# Mutating a minibinder against a ParE-like toxin domain

The target is a ParE-like toxin domain-containing protein from Nitrospirillum amazonense.

Target sequence: MQSRATKGFWRLYRQLPRNIRKSAKRAYVMWKMDPQYAALHFKRLNTKEPMYSIRVGLHYRALGLFEGDTIYWFWIGTHADYDTLIR

Starting minibinder: SAEERRKRIIRQEFKKHMRNELLKIARNPATFADPAFRGGQPRLRRVLERRAGRDPRAVADFVAAAVRGGRLDELVEEAVAEDEDDDEVEDA

Co-folded model of the target and the binder:
Amino acid sequence: MQSRATKGFWRLYRQLPRNIRKSAKRAYVMWKMDPQYAALHFKRLNTKEPMYSIRVGLHYRALGLFEGDTIYWFWIGTHADYDTLIR
Amino acid sequence: SAEERRKRIIRQEFKKHMRNELLKIARNPATFADPAFRGGQPRLRRVLERRAGRDPRAVADFVAAAVRGGRLDELVEEAVAEDEDDDEVEDA
């Protein structure tokens, strides 16, 4: 499974606190090694299109769209922000 | 193209959520001041501040008027256009 990201994702990422950017890098490294690692909480969302979420530290989430063999990360933010996006 | 399809899908999900947040704001002005809205919906926040200012009640009144006038989708389209190139793929 390949990984790419949108310009919007990188804009959000650059605005994160440094410790959260480090957590995102760790989550990405772990995801590449084993997407099914339980602490990642990598899961399909209840949406028509194949959207996925992943945990970044305790209080952050990232969202991606799966297409072909690639996930396209398009959003990252707090758990509270995530709740306003999906519900 | 595949890229255009991905961009359309991502935008449709954002538009759906933006519409829901606008309806919440029309019912409850405090939603506009909620940190979760302000952090989670920066494009929508910027459009609303430009159109109606920073007062949650004034914003809610503006949104309610847009709902009554059938202009909700136009407002959502304006918000999506704020950062139109955001959906382009960029390798870090």

All structures and binding outcomes here are computed predictions, and none has been measured.

1. Ile10→Thr/Gly40→Asp is predicted to weaken binding. The mutations put a smaller, polar side chain in the binder's first helix and a charge in a loop. Neither this variant nor the starting design settles into a reliable position on the target, so contacts cannot explain the drop. The start remains the working design.

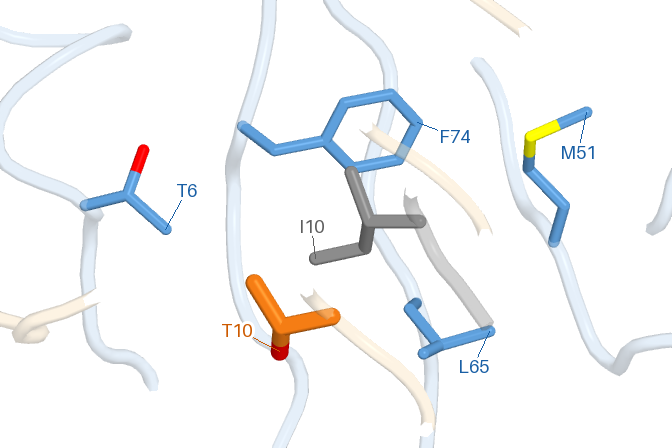
Ile10→Thr, with the old side chain in gray, the new one in orange and the target's Thr6, Met51, Leu65 and Phe74 in blue. Only one of the repeated predictions is pictured each time, with dashes for its possible hydrogen bonds; some don't hold up in repeat predictions, and the text doesn't count them.

2. With Ile10→Thr/Glu88→Leu, the binder is predicted to bind more weakly. Position 88 lies in the acidic tail, where leucine removes a negative charge. Again the placement is too uncertain to interpret. Thr10 is common to both setbacks, which casts suspicion on it without isolating it. The pair is dropped.

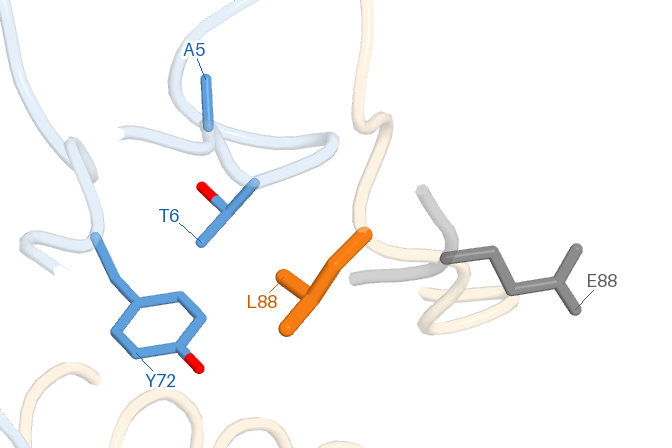
Glu88→Leu near the target's Ala5, Thr6 and Tyr72, with the old binder laid onto the new pose.

3. Gly40→Tyr/Ala92→Leu leaves predicted binding about the same. Larger side chains in the loop and at the tip of the tail still yield no dependable complex, so the result says little about what either position prefers. Neither is kept.

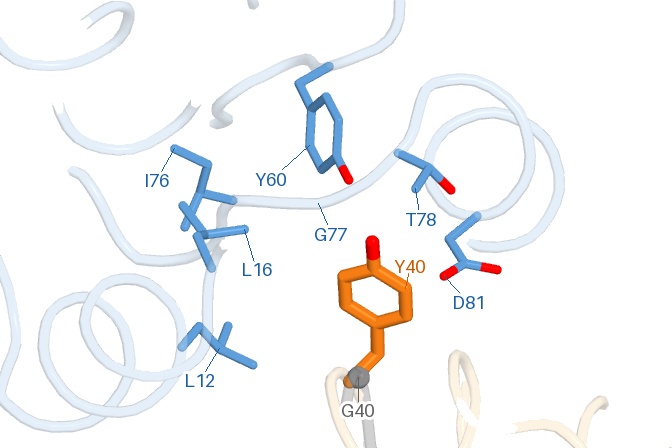
Gly40→Tyr near the target's Leu12, Tyr60, Ile76 and Asp81, with the old binder laid onto the new pose.

4. Glu13→Arg/Glu21→Leu is predicted to bind far more tightly, and a well-defined complex appears. From the first helix, Arg13 forms a salt bridge with the target's Glu49, lies against Met51 and Leu85, and hydrogen-bonds to the backbone of Leu85 and Arg87. Leu21 only grazes the target's Thr84. Arginine looks like the main contributor, since it replaces a charge that Glu49 would repel, but the mutations are not tested separately. This becomes the working design.

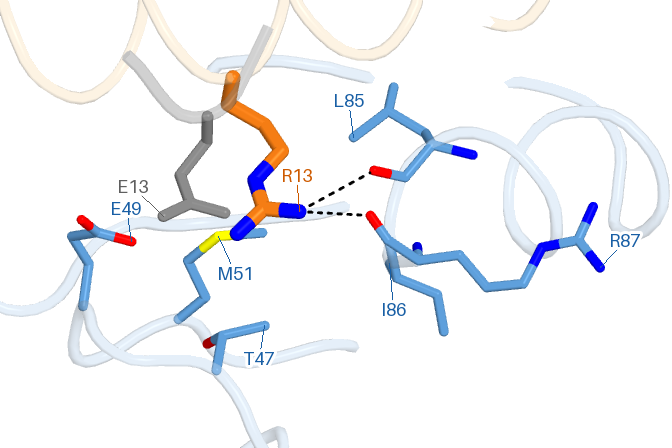
Glu13→Arg among the target's Glu49, Met51, Leu85 and Arg87.

5. Phe14→Leu/His17→Asn, both in the first helix, is predicted to strengthen binding. Phe14 rested on the target's Phe74, Trp75 and Leu85, whereas leucine reaches only Phe74. Asn17 keeps histidine's contact with the target's Leu85 but loses the packing and hydrogen bond at Thr84. Elsewhere, the binder's Arg13 gains contact with Phe74 and its Pro42 with Gln15. The local losses do not explain the improvement, though smaller side chains may let the binder seat differently. Both mutations carry forward.

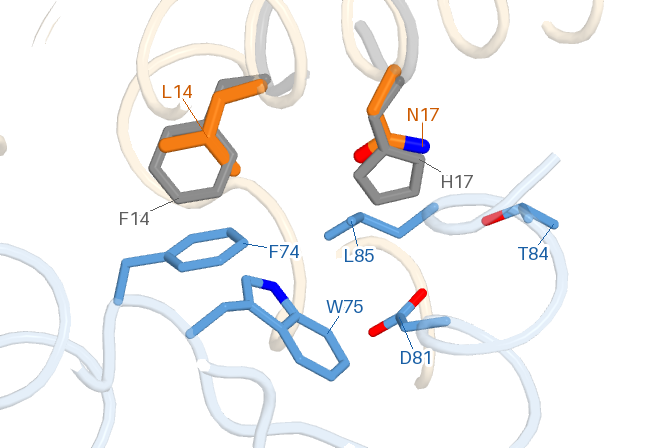
Phe14→Leu/His17→Asn facing the target's Phe74, Trp75, Thr84 and Leu85.

6. Ile9→Val/Pro42→Ile is predicted to bind more weakly. Valine preserves the first helix's contacts with the target's Glu49 and Leu65. In the third helix, however, Pro42 sat against the target's Leu12 and Gln15, and isoleucine merely brushes Gln15. The binder's nearby Gly40 also loses its backbone hydrogen bond to Trp75. Proline's rigid ring may help shape this corner, and new contacts along the first helix do not compensate. The working design stands.

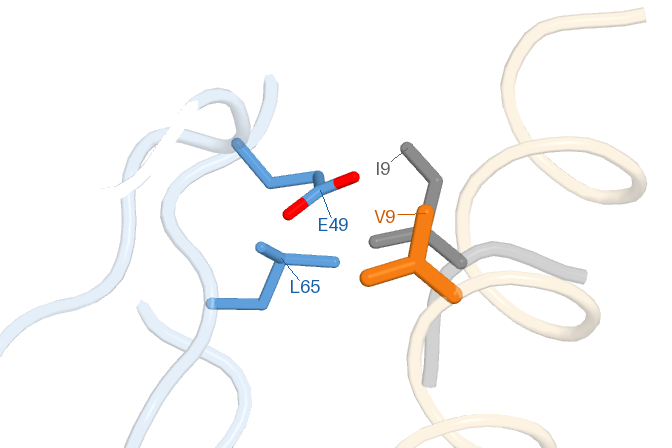
Ile9→Val beside the target's Glu49 and Leu65.

7. Gly40→Leu/Asp91→Asn is predicted to weaken binding sharply. Gly40 made backbone hydrogen bonds to the target's Trp75 and Asp81, and leucine loses them, perhaps because a side chain prevents the docked loop from approaching so closely. In the tail, neutral Asn91 cannot maintain aspartate's salt bridge to the target's Arg4. Either loss could matter, and both mutations are discarded.

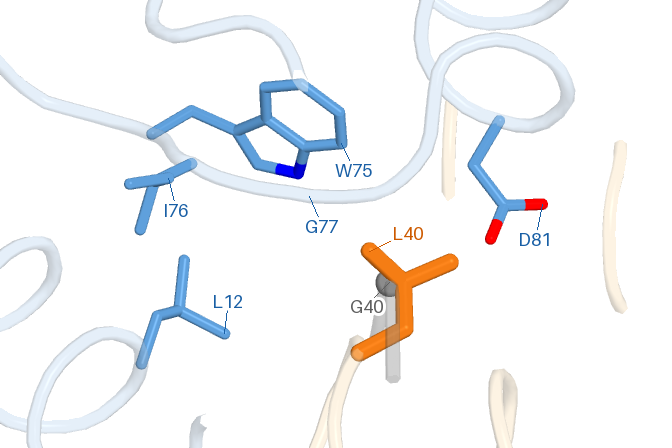
Gly40→Leu near the target's Leu12, Trp75 and Asp81.

8. With Asn17→His/Asn28→Asp, the design is predicted to bind more tightly. Asparagine 17 packed only against the target's Leu85, while the restored histidine also meets Trp75 and Thr84 and hydrogen-bonds to Asp81 and Thr84. Its ring offers both a flat surface and polar nitrogens, which suits this mixed patch. The binder's Leu14 now reaches Trp75, and its Asn20 and Ala36 gain hydrogen bonds at Thr84 and Thr78. Loop position 28 has no lasting contact before or after, so histidine is the likelier cause. That also hints that Leu14 supplied the gain in trial 5. Both mutations join the working design.

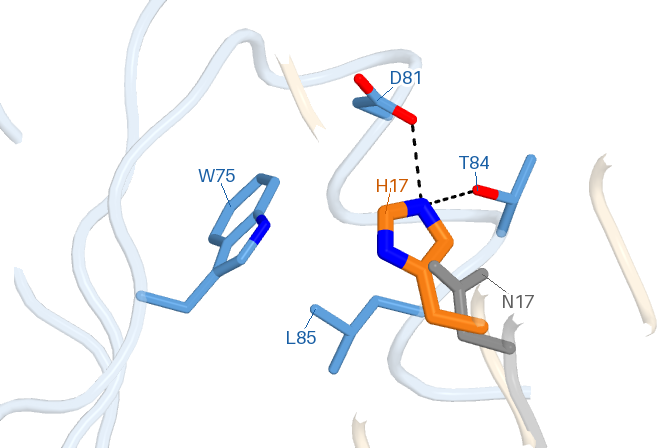
Asn17→His with the target's Trp75, Asp81, Thr84 and Leu85.

9. Gly40→Pro/Asp87→Glu is predicted to bind much more weakly. Proline touches the target's Leu12 but gives up glycine's bonds to Trp75 and Asp81. It has no backbone NH to donate and restricts the loop's shape. The binder's Ile10, Arg13 and Leu14 each lose some packing too. Tail position 87 only skims the target's Thr6 either way, making the loss of glycine the more plausible explanation. The pair is set aside.

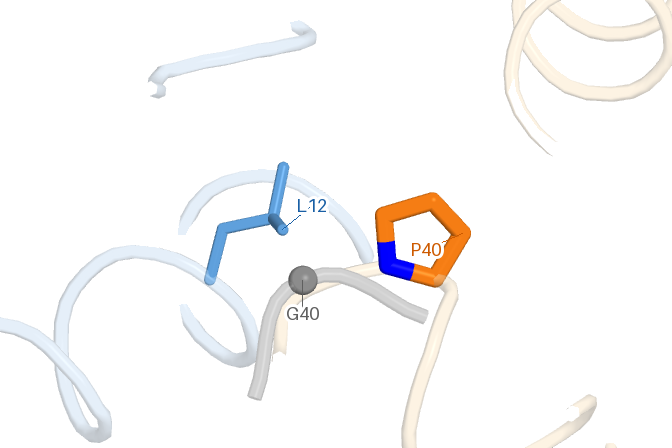
Gly40→Pro beside the target's Leu12, with the old binder laid onto the new pose.

10. Asp86→Asn/Asp87→Asn makes little difference to predicted binding. Asn86 retains the tail's backbone hydrogen bond with the target's Gly8, although salt bridges to Arg11 disappear from both this position and the binder's Asp83. Position 87 still hardly meets the target's Thr6. These two charges seem dispensable, possibly because other acids remain nearby. The working design is unchanged.

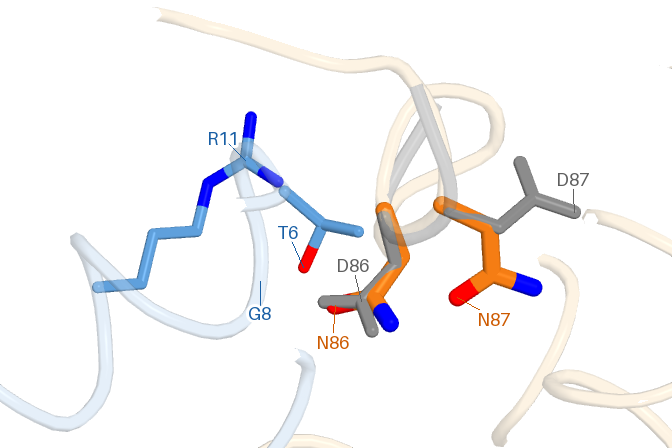
Asp86→Asn/Asp87→Asn alongside the target's Thr6, Gly8 and Arg11.

11. Arg6→Phe/Asp85→Glu is predicted to weaken binding greatly, and the complex is no longer reliably placed. In the first helix, Arg6 lay across the target's Leu65, Glu67 and Tyr72 and formed a salt bridge with Glu67. In the tail, Asp85 paired with the target's Lys7 and Arg11. Phenylalanine removes a charge while glutamate only extends one, so position 6 is the stronger suspect. Neither mutation is adopted.

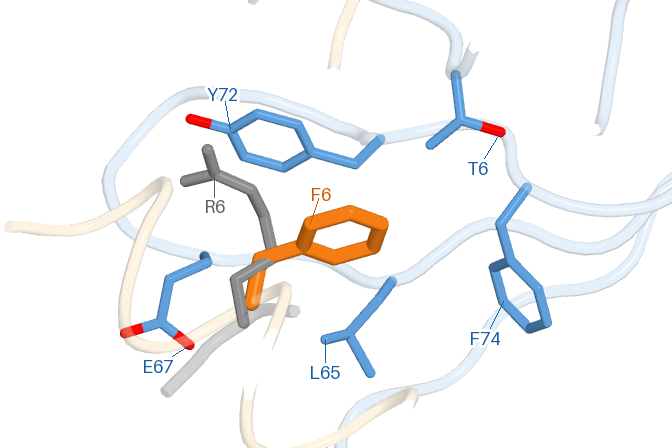
Arg6→Phe near the target's Leu65, Glu67 and Tyr72.

12. The Leu21→Phe/Glu90→Ala variant is predicted to bind far more weakly. Phe21 presses on the target's Asp81, which leucine scarcely touched, and the binder's His17 loses its hydrogen bond to that residue. Contacts from the binder's Leu14 to Trp75 and Ala36 to Thr78 also go. Ala90 keeps the tail's backbone bond with the target's Ala5, but trades packing on Trp10 for a backbone hydrogen bond. A poorly accommodated ring, a shortened tail side chain, or both could be responsible. Both are dropped.

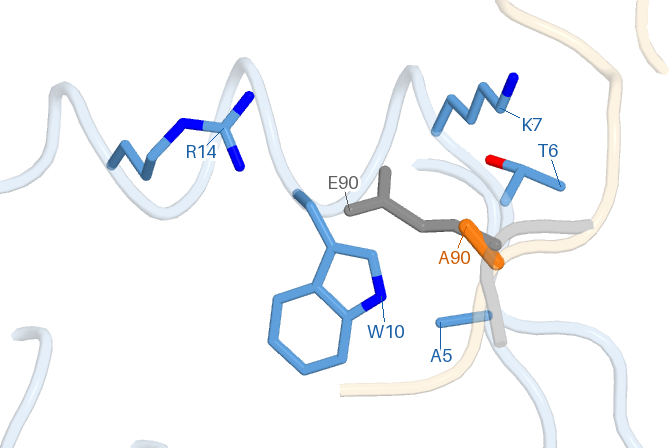
Glu90→Ala near the target's Ala5, Lys7 and Trp10.

13. For Phe37→Val/Asp86→Asn, predicted binding is much weaker. The loop's Phe37 covered the target's Ala80 and Asp81, while the shorter valine barely reaches Asp81. Hydrogen bonds from the binder's His17, Ala36 and Gly40 to this region are lost as well. Asn86 keeps its backbone bond with the target's Gly8 and swaps the Arg11 salt bridge for a hydrogen bond. Since Asn86 was tolerated in trial 10, the evidence points to Phe37 as a support for the loop. The working design stays.

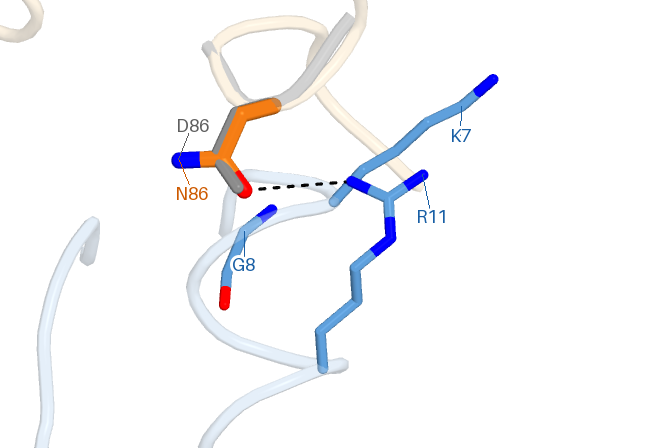
Asp86→Asn beside the target's Lys7, Gly8 and Arg11.

14. Leu14→Phe/Leu21→Phe is predicted to weaken binding substantially. Phe14 meets the same target residues as leucine, Phe74 and Trp75, while Phe21 finds no stable partner. The binder loses Arg13's packing on Phe74, His17's bond to Asp81 and Ala36's bond to Thr78. Those hydrogen bonds also vanished with Phe21 in trial 12, suggesting that extra bulk on this helix disturbs its neighbors. Both leucines are retained.

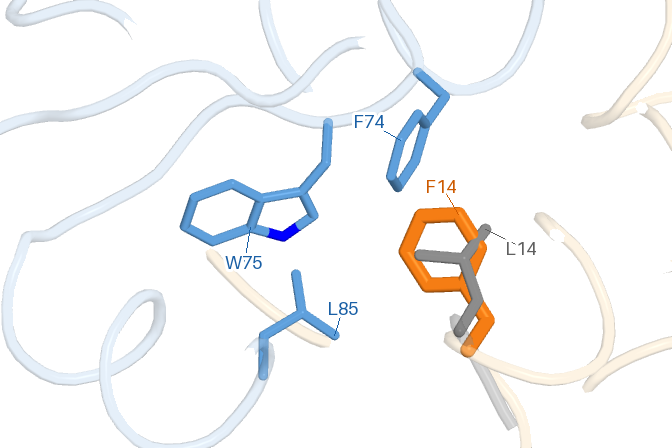
Leu14→Phe next to the target's Phe74, Trp75 and Leu85.

15. Gly39→Glu/Glu90→Lys is predicted to bind far more weakly. Loop position 39 moves from light contact with the target's Leu12 and Gln15 to light contact with Pro17. Lys90 loses steady contact altogether, where glutamate had a backbone bond with the target's Ala5 and packed against Lys7 and Trp10. A positive charge is probably unwelcome on this basic surface, though replacing a flexible glycine may also cost something. Neither change carries forward.

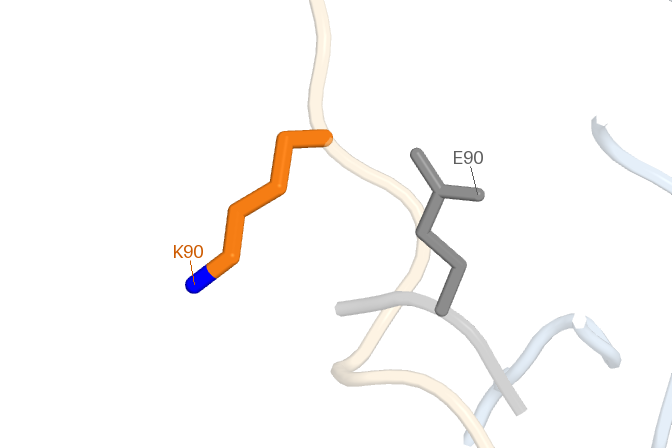
Glu90→Lys, with the old binder laid onto the new pose and no target residue close enough to draw.

16. With Lys16→His/Glu88→Ile, binding is predicted to weaken markedly. In the first helix, His16 preserves lysine's hydrogen bond to the backbone of the target's Arg87 and adds packing there. Ile88 gives up the salt bridge, backbone bond and close packing that glutamate had with the target's Lys7. That lost tail attachment is the clearer explanation, although the binder's His17 and Ala36 also shed hydrogen bonds. The variant is set aside.

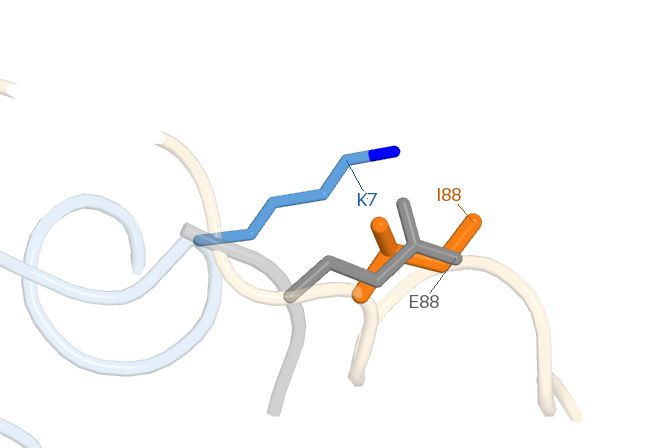
Glu88→Ile beside the target's Lys7.

17. Ile10→Ser/Arg13→Tyr is predicted to bind much more weakly. Ile10 spanned the target's Leu65 and Phe74, but small, polar serine reaches only Phe74. Tyr13 keeps arginine's packing on the target's Met51, Phe74 and Leu85 and hydrogen-bonds to Glu49, yet loses the bond to the Leu85 backbone. The binder's His17 also loses much of its hold. Poorer hydrophobic coverage and the missing positive charge may both contribute, and the working design is kept.

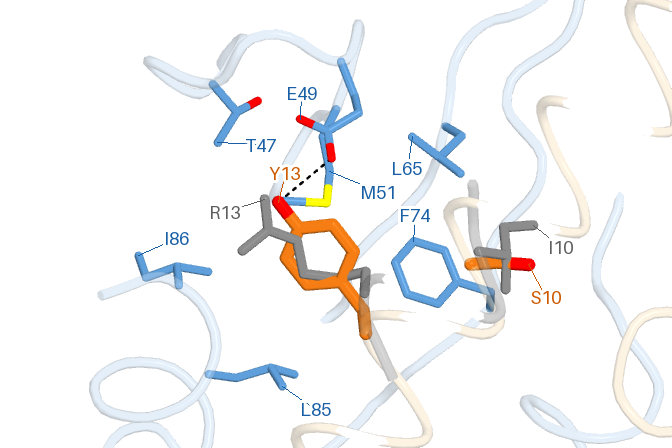
Ile10→Ser/Arg13→Tyr among the target's Glu49, Met51, Leu65, Phe74 and Leu85.

18. Glu3→Leu/Arg6→Lys is predicted to weaken binding severely, leaving no trustworthy docked structure. Both sit early in the first helix, where Glu3 only brushed the target's Glu67 and Arg6 made the salt bridge and packing described in trial 11. Lysine keeps the charge but lacks arginine's broad, flat hydrogen-bonding group. Charge alone may therefore be insufficient, though an effect of Leu3 cannot be excluded. Both are discarded.

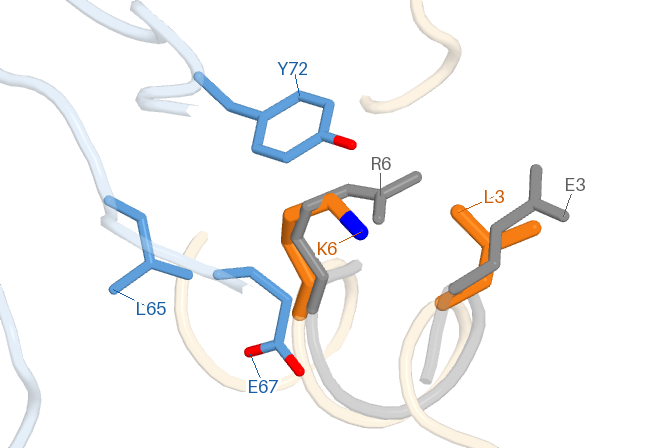
Glu3→Leu/Arg6→Lys near the target's Leu65, Glu67 and Tyr72.

The best design overall comes from trial 8. It carries Glu13→Arg/Phe14→Leu/Glu21→Leu/Asn28→Asp, with the original His17 restored, and is predicted to bind far more tightly than the start, with a confidently modelled interface.

Final sequence: SAEERRKRIIRQRLKKHMRNLLLKIARDPATFADPAFRGGQPRLRRVLERRAGRDPRAVADFVAAAVRGGRLDELVEEAVAEDEDDDEVEDA

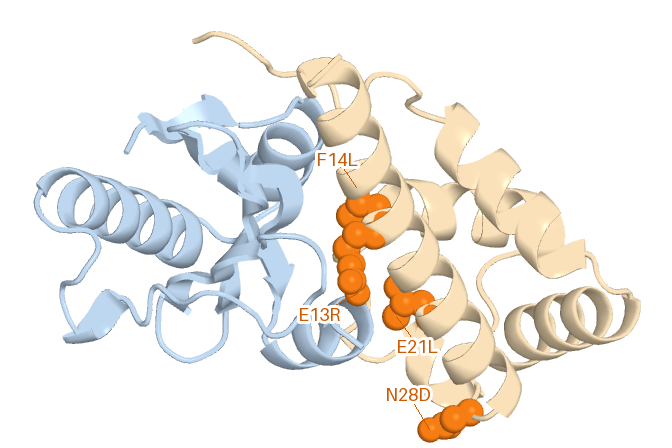
The final complex, with the target in pale blue, the binder in pale orange and side chains that differ from the start as orange spheres.

The predictions favor a binder that holds this target with a helix, a loop and an acidic tail, although paired mutations leave each residue's share uncertain. On the helix, they favor arginine at 6, beside the target's Glu67, and at 13, against Met51, Phe74 and Leu85. Hydrophobic Ile9, Ile10 and Leu14 cover the patch around the target's Leu65, Phe74 and Trp75, while His17 combines packing with hydrogen bonds to Asp81 and Thr84. Variants with phenylalanine at 21 or small polar residues at 10 fare poorly.

In and beside the loop, the modelled interface prefers an aromatic ring at 37, glycine at 40 for close backbone contact, and proline at 42. In the tail, it favors acids at 85, 88, 90 and 91 along the target's Arg4, Lys7, Trp10 and Arg11, while the charges at 86 and 87 appear optional. The changes to avoid are replacing the helix arginines, adding a side chain at 40, shrinking Phe37, and removing or reversing the negative charges at 88, 90 and 91.